Client: How does a nanobody grip a site where hydrophobic side chains lie among arginines, histidines and acids? The target is a coil containing protein from Burkholderiaceae.

Target sequence: MNHRQLEKDIEHLEHVITRISGEDRIPLAYWRSRVDSVLTAELVPSQAQRVKRLNEALQALEARTKRIE

Starting nanobody: QLQLVESGGGLVQAGGSLRLSCTASGFGDDMGWFRQGPGKEREFVASISVRSGNTYYADSVKGRFTISRDNAKNTLYLQMNSLKSEDTAVYYCAAIVFRGSSSRYIEEYWGKGTRVTVSS

This is the structural model for those sequences.
């Protein structure tokens, strides 16, 4: 994944993470796969902090979804 | 308003292969395959970002399944190799559309599904 596309993917996920709804039919595992792909990329320090925050936000959603069940 | 129609499902022996097709009236920003096994929740299988061509796979299918597309035919494919009994499911094609400033940022469109049964 080139750096330009990586930055666009991170920006996109940042917009998405605040909009994910429990009513969405898209499984959280899809979003987990997307976040994991950027977690394993070669990140500059500013990107690394942003991706860490994305991962933490997704973890919170994953925990909330399991508790509701 | 995207319409998606899956095909290519059927009965196959373990170790076998199948290729699923999804004919779409147009592609979303992401296209993907999801599946729902008996008594299970829908799970992610594979997806492709239409603009970048990047592909994503669930761990359970990596190395066995390949997602691809034919833009001229508006068709999404899932090549499934080395099939296992746990791959038995209804497979759904999905289009995911991202709306910038709309009140609902994520829109999703789903096909009816195509059944895949893997016998031992």
């Amino acid at each position: 994944m080139n750096h330009r596309q990586l930055e666009k993917d991170i920006e996109h996920l940042e917009h998405v993470i605040t909009r994910i709804s429990g009513e969405d039919r898209i499984p959280l595992a899809y979003w987990r796969s997307r976040v994991d792909s950027v977690l394993t990329a070669e990140l500059v320090p500013s990107q690394a902090q942003r991706v860490k925050r994305l991962n933490e936000a997704l973890q919170a959603l994953e925990a909330r979804t399991k508790r509701i069940e | 308003q995207l319409q998606l129609v899956e095909s290519g499902g059927g009965l196959v022996q373990a170790g076998g292969s199948l290729r699923l097709s999804c004919t779409a009236s147009g592609f979303g920003d992401d296209m993907g395959w999801f599946r729902q096994g008996p008594g299970k929740e829908r799970e992610f299988v594979a997806s492709i970002s239409v603009r970048s061509g990047n592909t994503y796979y669930a761990d359970s299918v990596k190395g066995r399944f390949t997602i691809s597309r034919d833009n001229a035919k508006n068709t999404l494919y899932l090549q499934m190799n080395s099939l296992k009994s746990e791959d038995t499911a209804v497979y759904y094609c999905a289009a995911i559309v991202f709306r910038g400033s709309s009140s609902r940022y994520i829109e999703e469109y789903w096909g009816k599904g195509t059944r895949v049964t893997v016998s031992s």

Consultant: It has to cover the nonpolar surface while accommodating the charges nearby. At the start, binder Phe34, Phe44, Ile96 and Trp110 sit against the stretch around target Ile26 and Tyr30, while binder Asp30 and Glu108 pair with target Arg34 and Arg25, respectively. Every structure and binding effect here is computed, not measured. Numbering runs sequentially along each chain, without an antibody scheme.

Client: Does S52D do anything to binding at all?

Consultant: Not really, it's predicted to be neutral. Binder Ser52 rests against target Gln5, whereas aspartate sits near the like charge of target Asp9. Any repulsion seems to cost little, and the starting design remains the current lead.

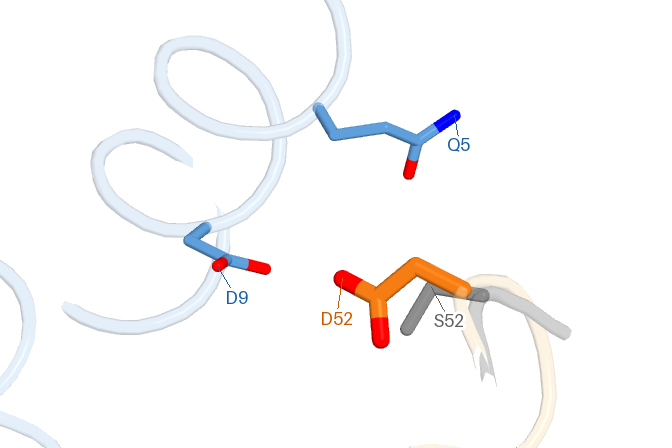
S52D beside target Gln5 and Asp9, with the old side chain gray, the new one orange and target residues blue. Here and below, any dashes link polar atoms that lie close in one sampled model; the description keeps to bonds found in a majority of the models.

Client: Rate Y56D+Y105D+I106M: helps, hurts, or neutral?

Consultant: Neutral in the prediction, so it isn't kept. Binder position 56 trades target Arg34 and Ser37 for Ser33. Position 105 gives up a hydrogen bond to target His12 and its helix packing for a salt bridge with Arg19, while Met106 settles against target Ile26 and Trp31. Gains may offset losses.

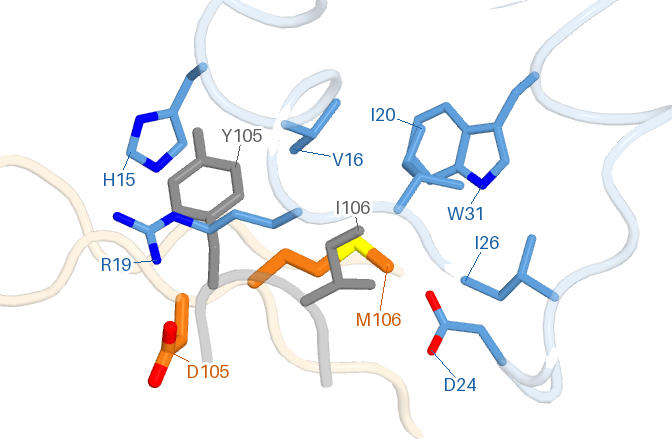
I106M and Y105D among target His15, Val16, Arg19, Ile26 and Trp31.

Client: How does S47N+F98N alter the way the binder recognises the target?

Consultant: Predicted recognition worsens. Binder Ser47 normally touches target Tyr30, and Phe98 covers target His12, Val16 and Trp31. The mutant can't be placed reliably, so its contacts are unknown and either change could be responsible.

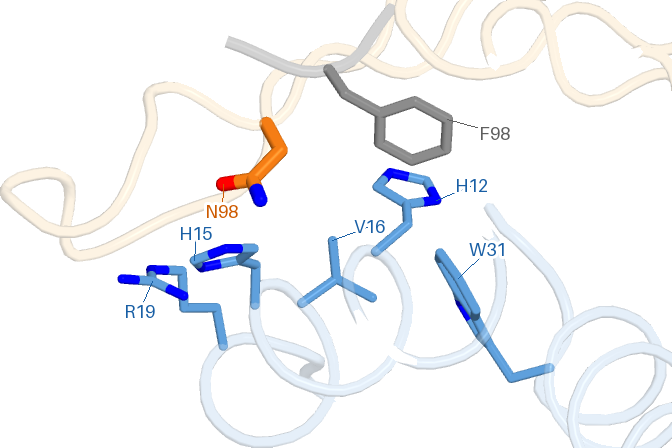
F98N with target His12, Val16 and Trp31.

Client: Does D30G+R104G+E108L affect binding at all?

Consultant: Yes, it's predicted to weaken it greatly. Binder Arg104 has no stable partner, but the two acids make the salt bridges to target Arg34 and Arg25. Losing those is a plausible cause, though there is no dependable mutant structure to check.

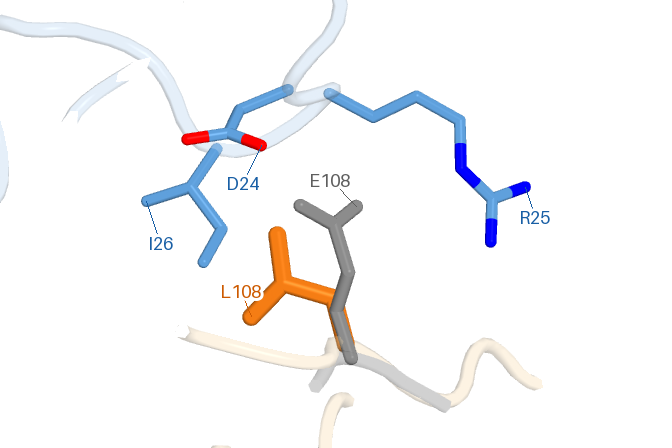
E108L near target Asp24, Arg25 and Ile26, with the mutant laid onto the earlier pose.

Client: Does R104E help, hurt, or make no difference?

Consultant: It helps predicted binding, and this mutant becomes the current lead. Where arginine finds no lasting contact, Glu104 lies against target His15. Binder Ser102 also reaches His15, and Ser103 gains a backbone hydrogen bond to target His12, although Phe98 loses target Val16. An acid probably suits the neighbourhood of target Arg19 better than another positive charge.

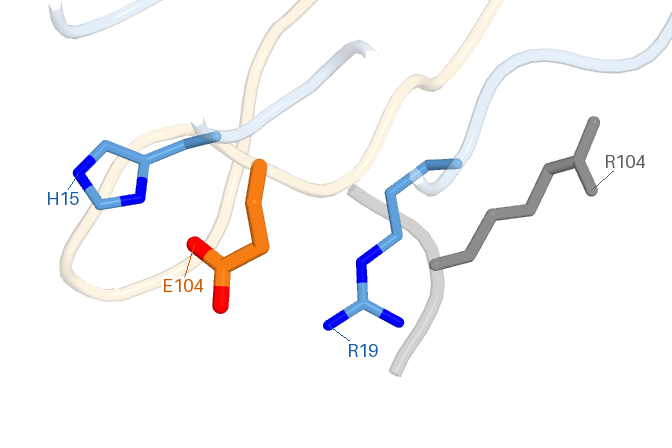
R104E by target His15 and Arg19, with the old binder laid onto the new pose.

Client: How does N54L+F98G+S102L alter recognition?

Consultant: Modelled recognition improves, and all three changes carry forward. Binder Leu54 nestles against target Met1 and Gln5, where asparagine hardly reaches the surface. Gly98 exchanges ring packing on target His12 and Trp31 for a backbone hydrogen bond to Arg19, and binder Asp29 and Asp30 move onto His12. Position 102 loses target His15. No single change can take the credit.

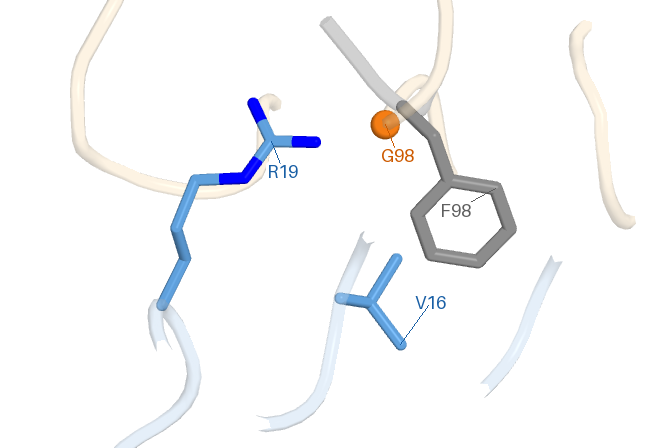
F98G near target Val16 and Arg19, with the old binder laid onto the new pose.

Client: Does S49R do anything to binding?

Consultant: Yes, computed binding falls sharply. Binder Ser49 hydrogen-bonds to target Asp9. Arginine makes that a salt bridge, but also presses against target His12 and the positive Arg34, while binder Asp29 and Asp30 lose His12. Crowding and repulsion probably outweigh the new pairing.

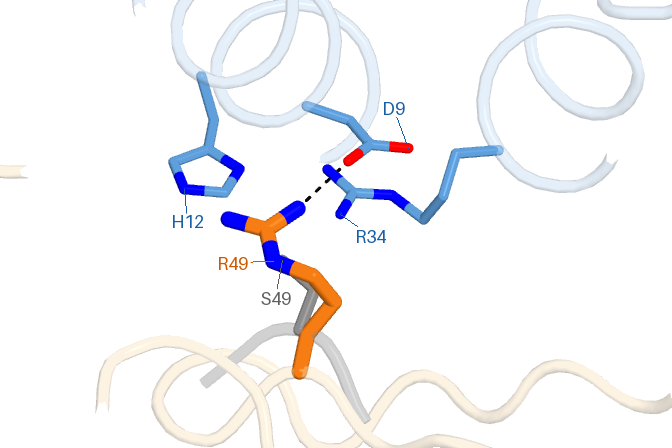
S49R among target Asp9, His12 and Arg34.

Client: How would you rate S49N+L54I?

Consultant: It hurts predicted binding badly. Binder Asn49 still hydrogen-bonds to target Asp9, and Ile54 touches target Met1, Gln5 and Asp9. Elsewhere, hydrogen bonds vanish from binder Ser52 to Asp9 and from Glu108 to the backbone of target Ile26. Position 49 may need a small residue, but the local contacts don't explain so large a drop.

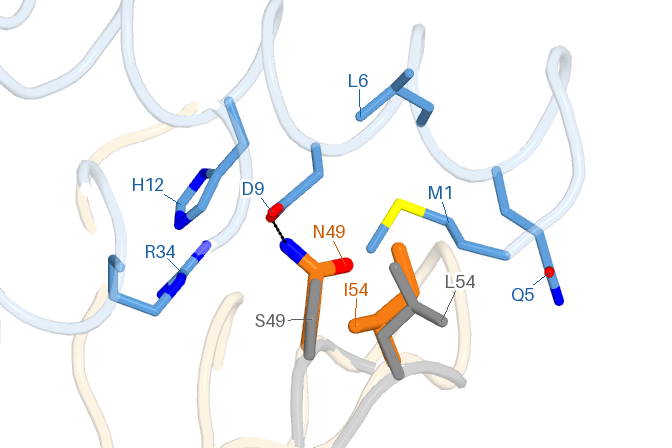
L54I and S49N with target Met1, Gln5, Asp9, His12 and Arg34.

Client: What does L54I+G98Y do to recognition?

Consultant: Recognition is predicted to improve, making this the current lead. Binder Tyr98 gives up glycine's backbone bond to target Arg19, lays its ring against His12 and Trp31, and hydrogen-bonds to Arg34. Ile54 keeps only target Met1. Binder Leu102 gains target His15, while binder Asp29 and Asp30 leave His12. Tyrosine looks the likelier contributor, though the changes come together.

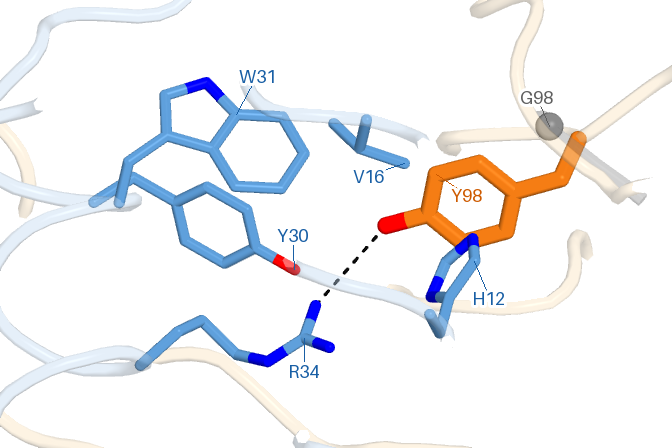
G98Y among target His12, Trp31 and Arg34, with the old binder laid onto the new pose.

Client: Does L102P+S103G+E104P have any effect on binding?

Consultant: Yes, it's expected to weaken it. This binder loop loses its packing on target His15 and its backbone bond to His12, and Pro104 only grazes Arg19. Binder Tyr98 and Tyr105 also lose their hydrogen bonds to target arginines. Proline restricts a backbone and glycine loosens it, so the loop may be reshaped.

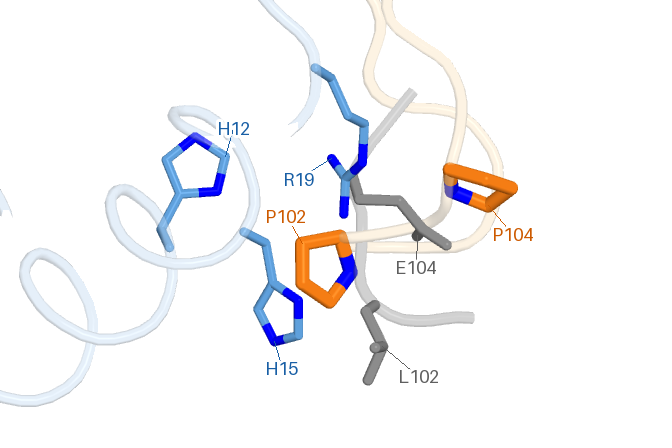
E104P and L102P by target His12, His15 and Arg19, with the old binder laid onto the new pose.

Client: Rate S103N+I106L+E108Y: helps, hurts, or neutral?

Consultant: Hurts, and by a wide predicted margin. Binder Asn103 keeps the backbone bond to target His12, and Leu106 still meets target Val16 and Trp31. Tyr108, however, loses glutamate's salt bridge to target Arg25 and its contact with Ile26, merely brushing Asp24 and Trp31. That makes it the main suspect.

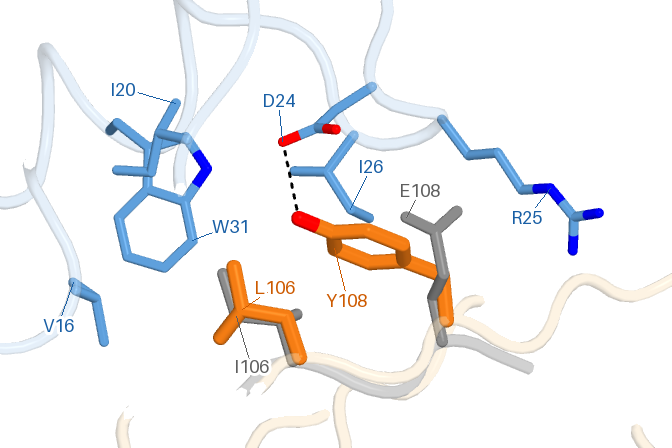
I106L and E108Y with target Val16, Asp24, Arg25, Ile26 and Trp31.

Client: How does Y98F alter the way the target is recognised?

Consultant: Computed recognition worsens. The binder's ring still sits against target His12 and Trp31, but without the hydroxyl it cannot hydrogen-bond to Arg34. As this is the only change, it suggests that the bond is useful.

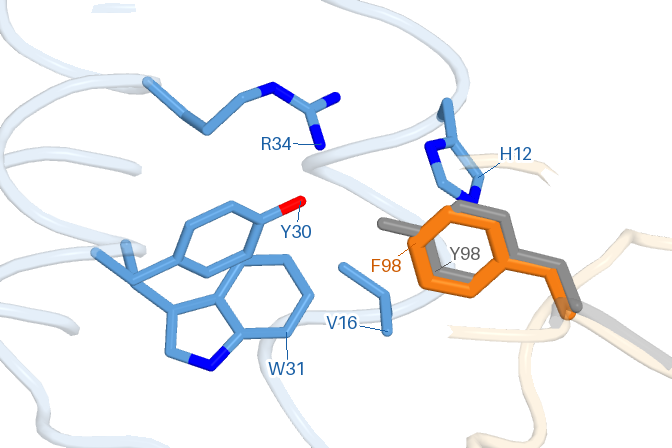
Y98F beside target His12, Trp31 and Arg34.

Client: Does Y98F+E104G do anything to binding?

Consultant: Yes, predicted binding is far weaker. Binder Phe98 lacks the bond to target Arg34 and shifts from Trp31 to Val16. Gly104 makes a backbone bond to target Arg19 but loses glutamate's packing. Binder Leu102 leaves target His15, and Ser103 and Tyr105 lose hydrogen bonds, perhaps because glycine loosens the loop.

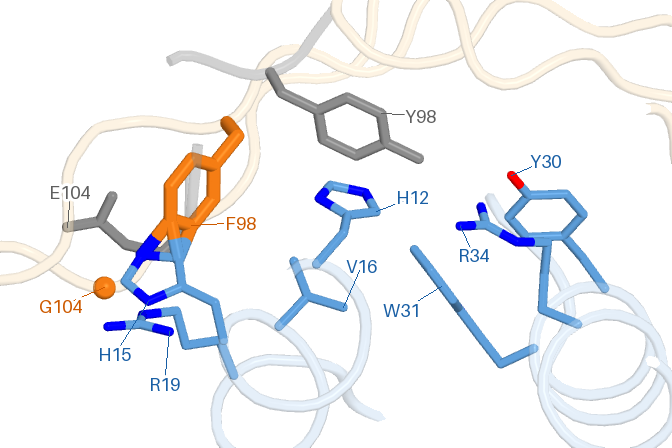
Y98F and E104G among target His12, His15, Val16, Arg19, Trp31 and Arg34.

Client: Is I54R+S103R helpful, harmful or neutral?

Consultant: Neutral, as modelled, so the current lead stays. Binder Arg54 touches target Met1 as isoleucine does. Arg103 retains the backbone bond to target His12 and adds packing there, while binder Ser52 loses target Gln5. Both changed positions appear to tolerate a long, charged side chain.

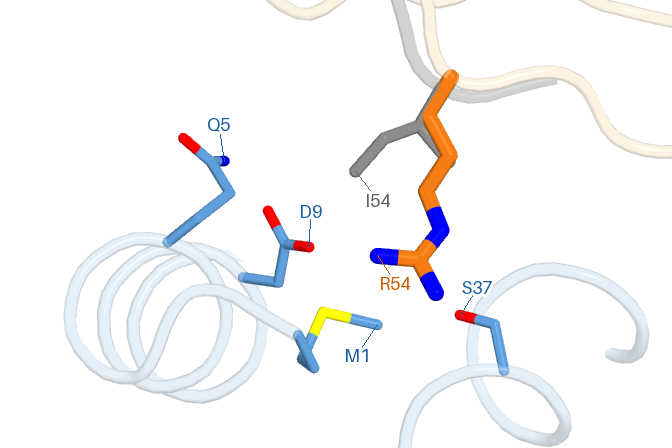
I54R near target Met1, Gln5, Asp9 and Ser37.

Client: How does S52T alter recognition?

Consultant: Predicted recognition becomes much worse. Binder Ser52 lies against target Gln5, and the mutant has no trustworthy arrangement to explain the drop. Since aspartate is tolerated in the starting design, threonine's branching near the backbone may be the trouble, but that is a guess.

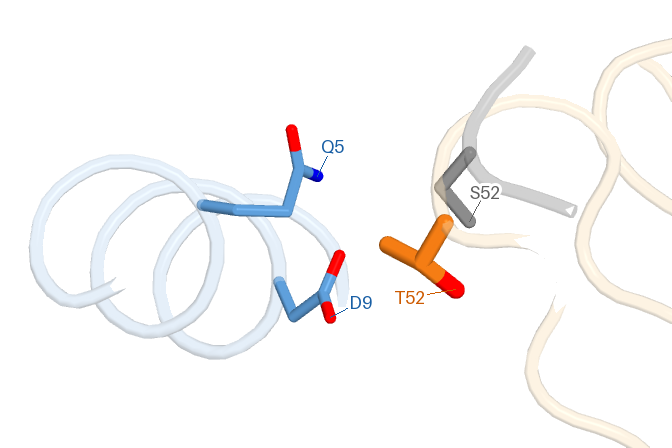
S52T beside target Gln5 and Asp9.

Client: Does Y105E+E108S make any difference to binding?

Consultant: Yes, it's predicted to weaken it severely. Binder Glu105 loses tyrosine's hydrogen bond and packing with target Arg19, which binder Ile106 now touches. Ser108 keeps target Ile26 but cannot form the salt bridge with Arg25. An acid at 105 appears in an earlier neutral mutant, so suspicion leans toward position 108.

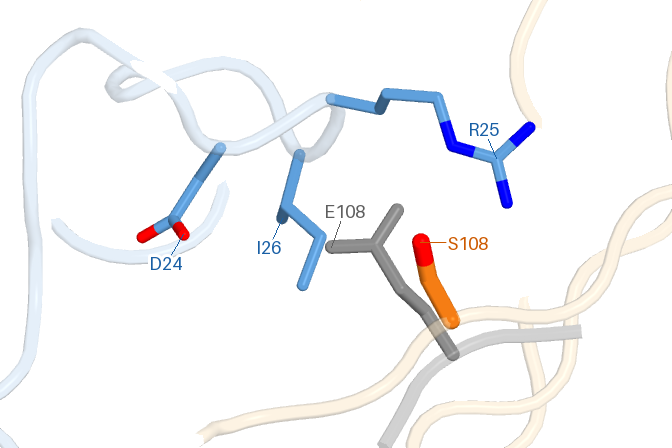
E108S by target Asp24, Arg25 and Ile26.

Client: Rate Y56H+I96F+Y105D: helps, hurts, or neutral?

Consultant: Hurts heavily, according to the prediction. In the current lead, binder Tyr56 covers target Ser33, Arg34 and Ser37, Ile96 meets target Ile26 and Tyr30, and Tyr105 holds target Arg19. The mutant's placement is too uncertain to read. Both tyrosines are replaced in an earlier neutral mutant, so crowding by Phe96 is plausible, though unproven.

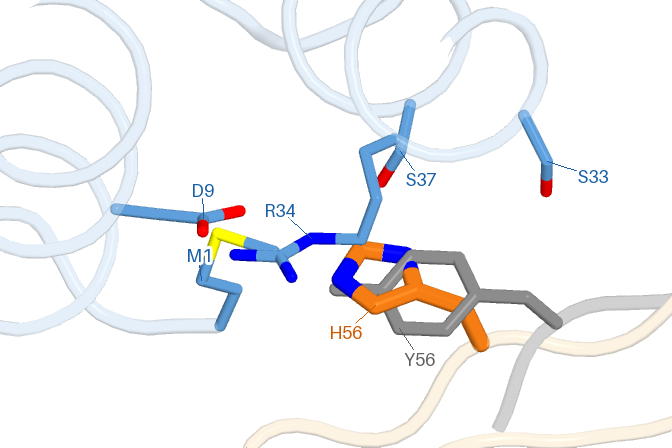
Y56H with target Ser33, Arg34 and Ser37.

Client: Which design ranks best overall?

Consultant: The one carrying N54I+F98Y+S102L+R104E relative to the start. Its predicted binding is far better, and its interface is modelled with confidence.

Final sequence: QLQLVESGGGLVQAGGSLRLSCTASGFGDDMGWFRQGPGKEREFVASISVRSGITYYADSVKGRFTISRDNAKNTLYLQMNSLKSEDTAVYYCAAIVYRGSLSEYIEEYWGKGTRVTVSS

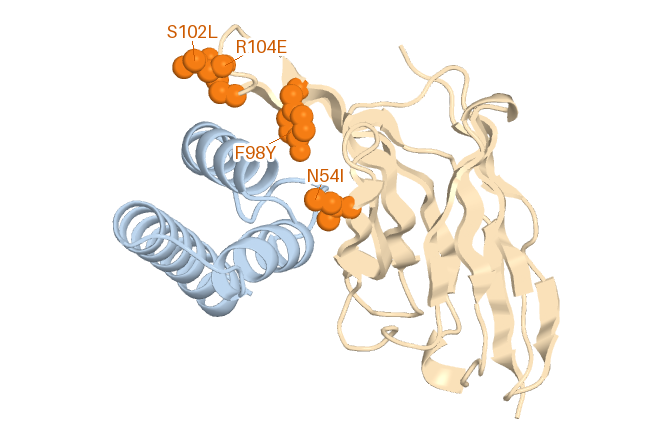
The whole final complex, with the target pale blue, the binder pale orange and side chains that differ from the start as orange spheres.

Client: So what does this target want from a binder?

Consultant: The predictions favor hydrophobic packing bordered by partners for the target's arginines. Binder Phe34, Phe44, Ile96 and Trp110 cover the region around target Ile26 and Tyr30, and Ile106 meets target Val16 and Trp31. Single changes support tyrosine over phenylalanine at binder position 98, reaching target Arg34, and glutamate over arginine at 104, beside target His15 and Arg19. Binder Asp30 and Glu108 look worth keeping for their salt bridges, although that evidence comes from combined changes.

Binder positions 54 and 103 seem more permissive. The predictions favor keeping serine at 49 and 52, and avoiding arginine at 49, threonine at 52, loss of the acid at 108, and proline or glycine around 102 to 104.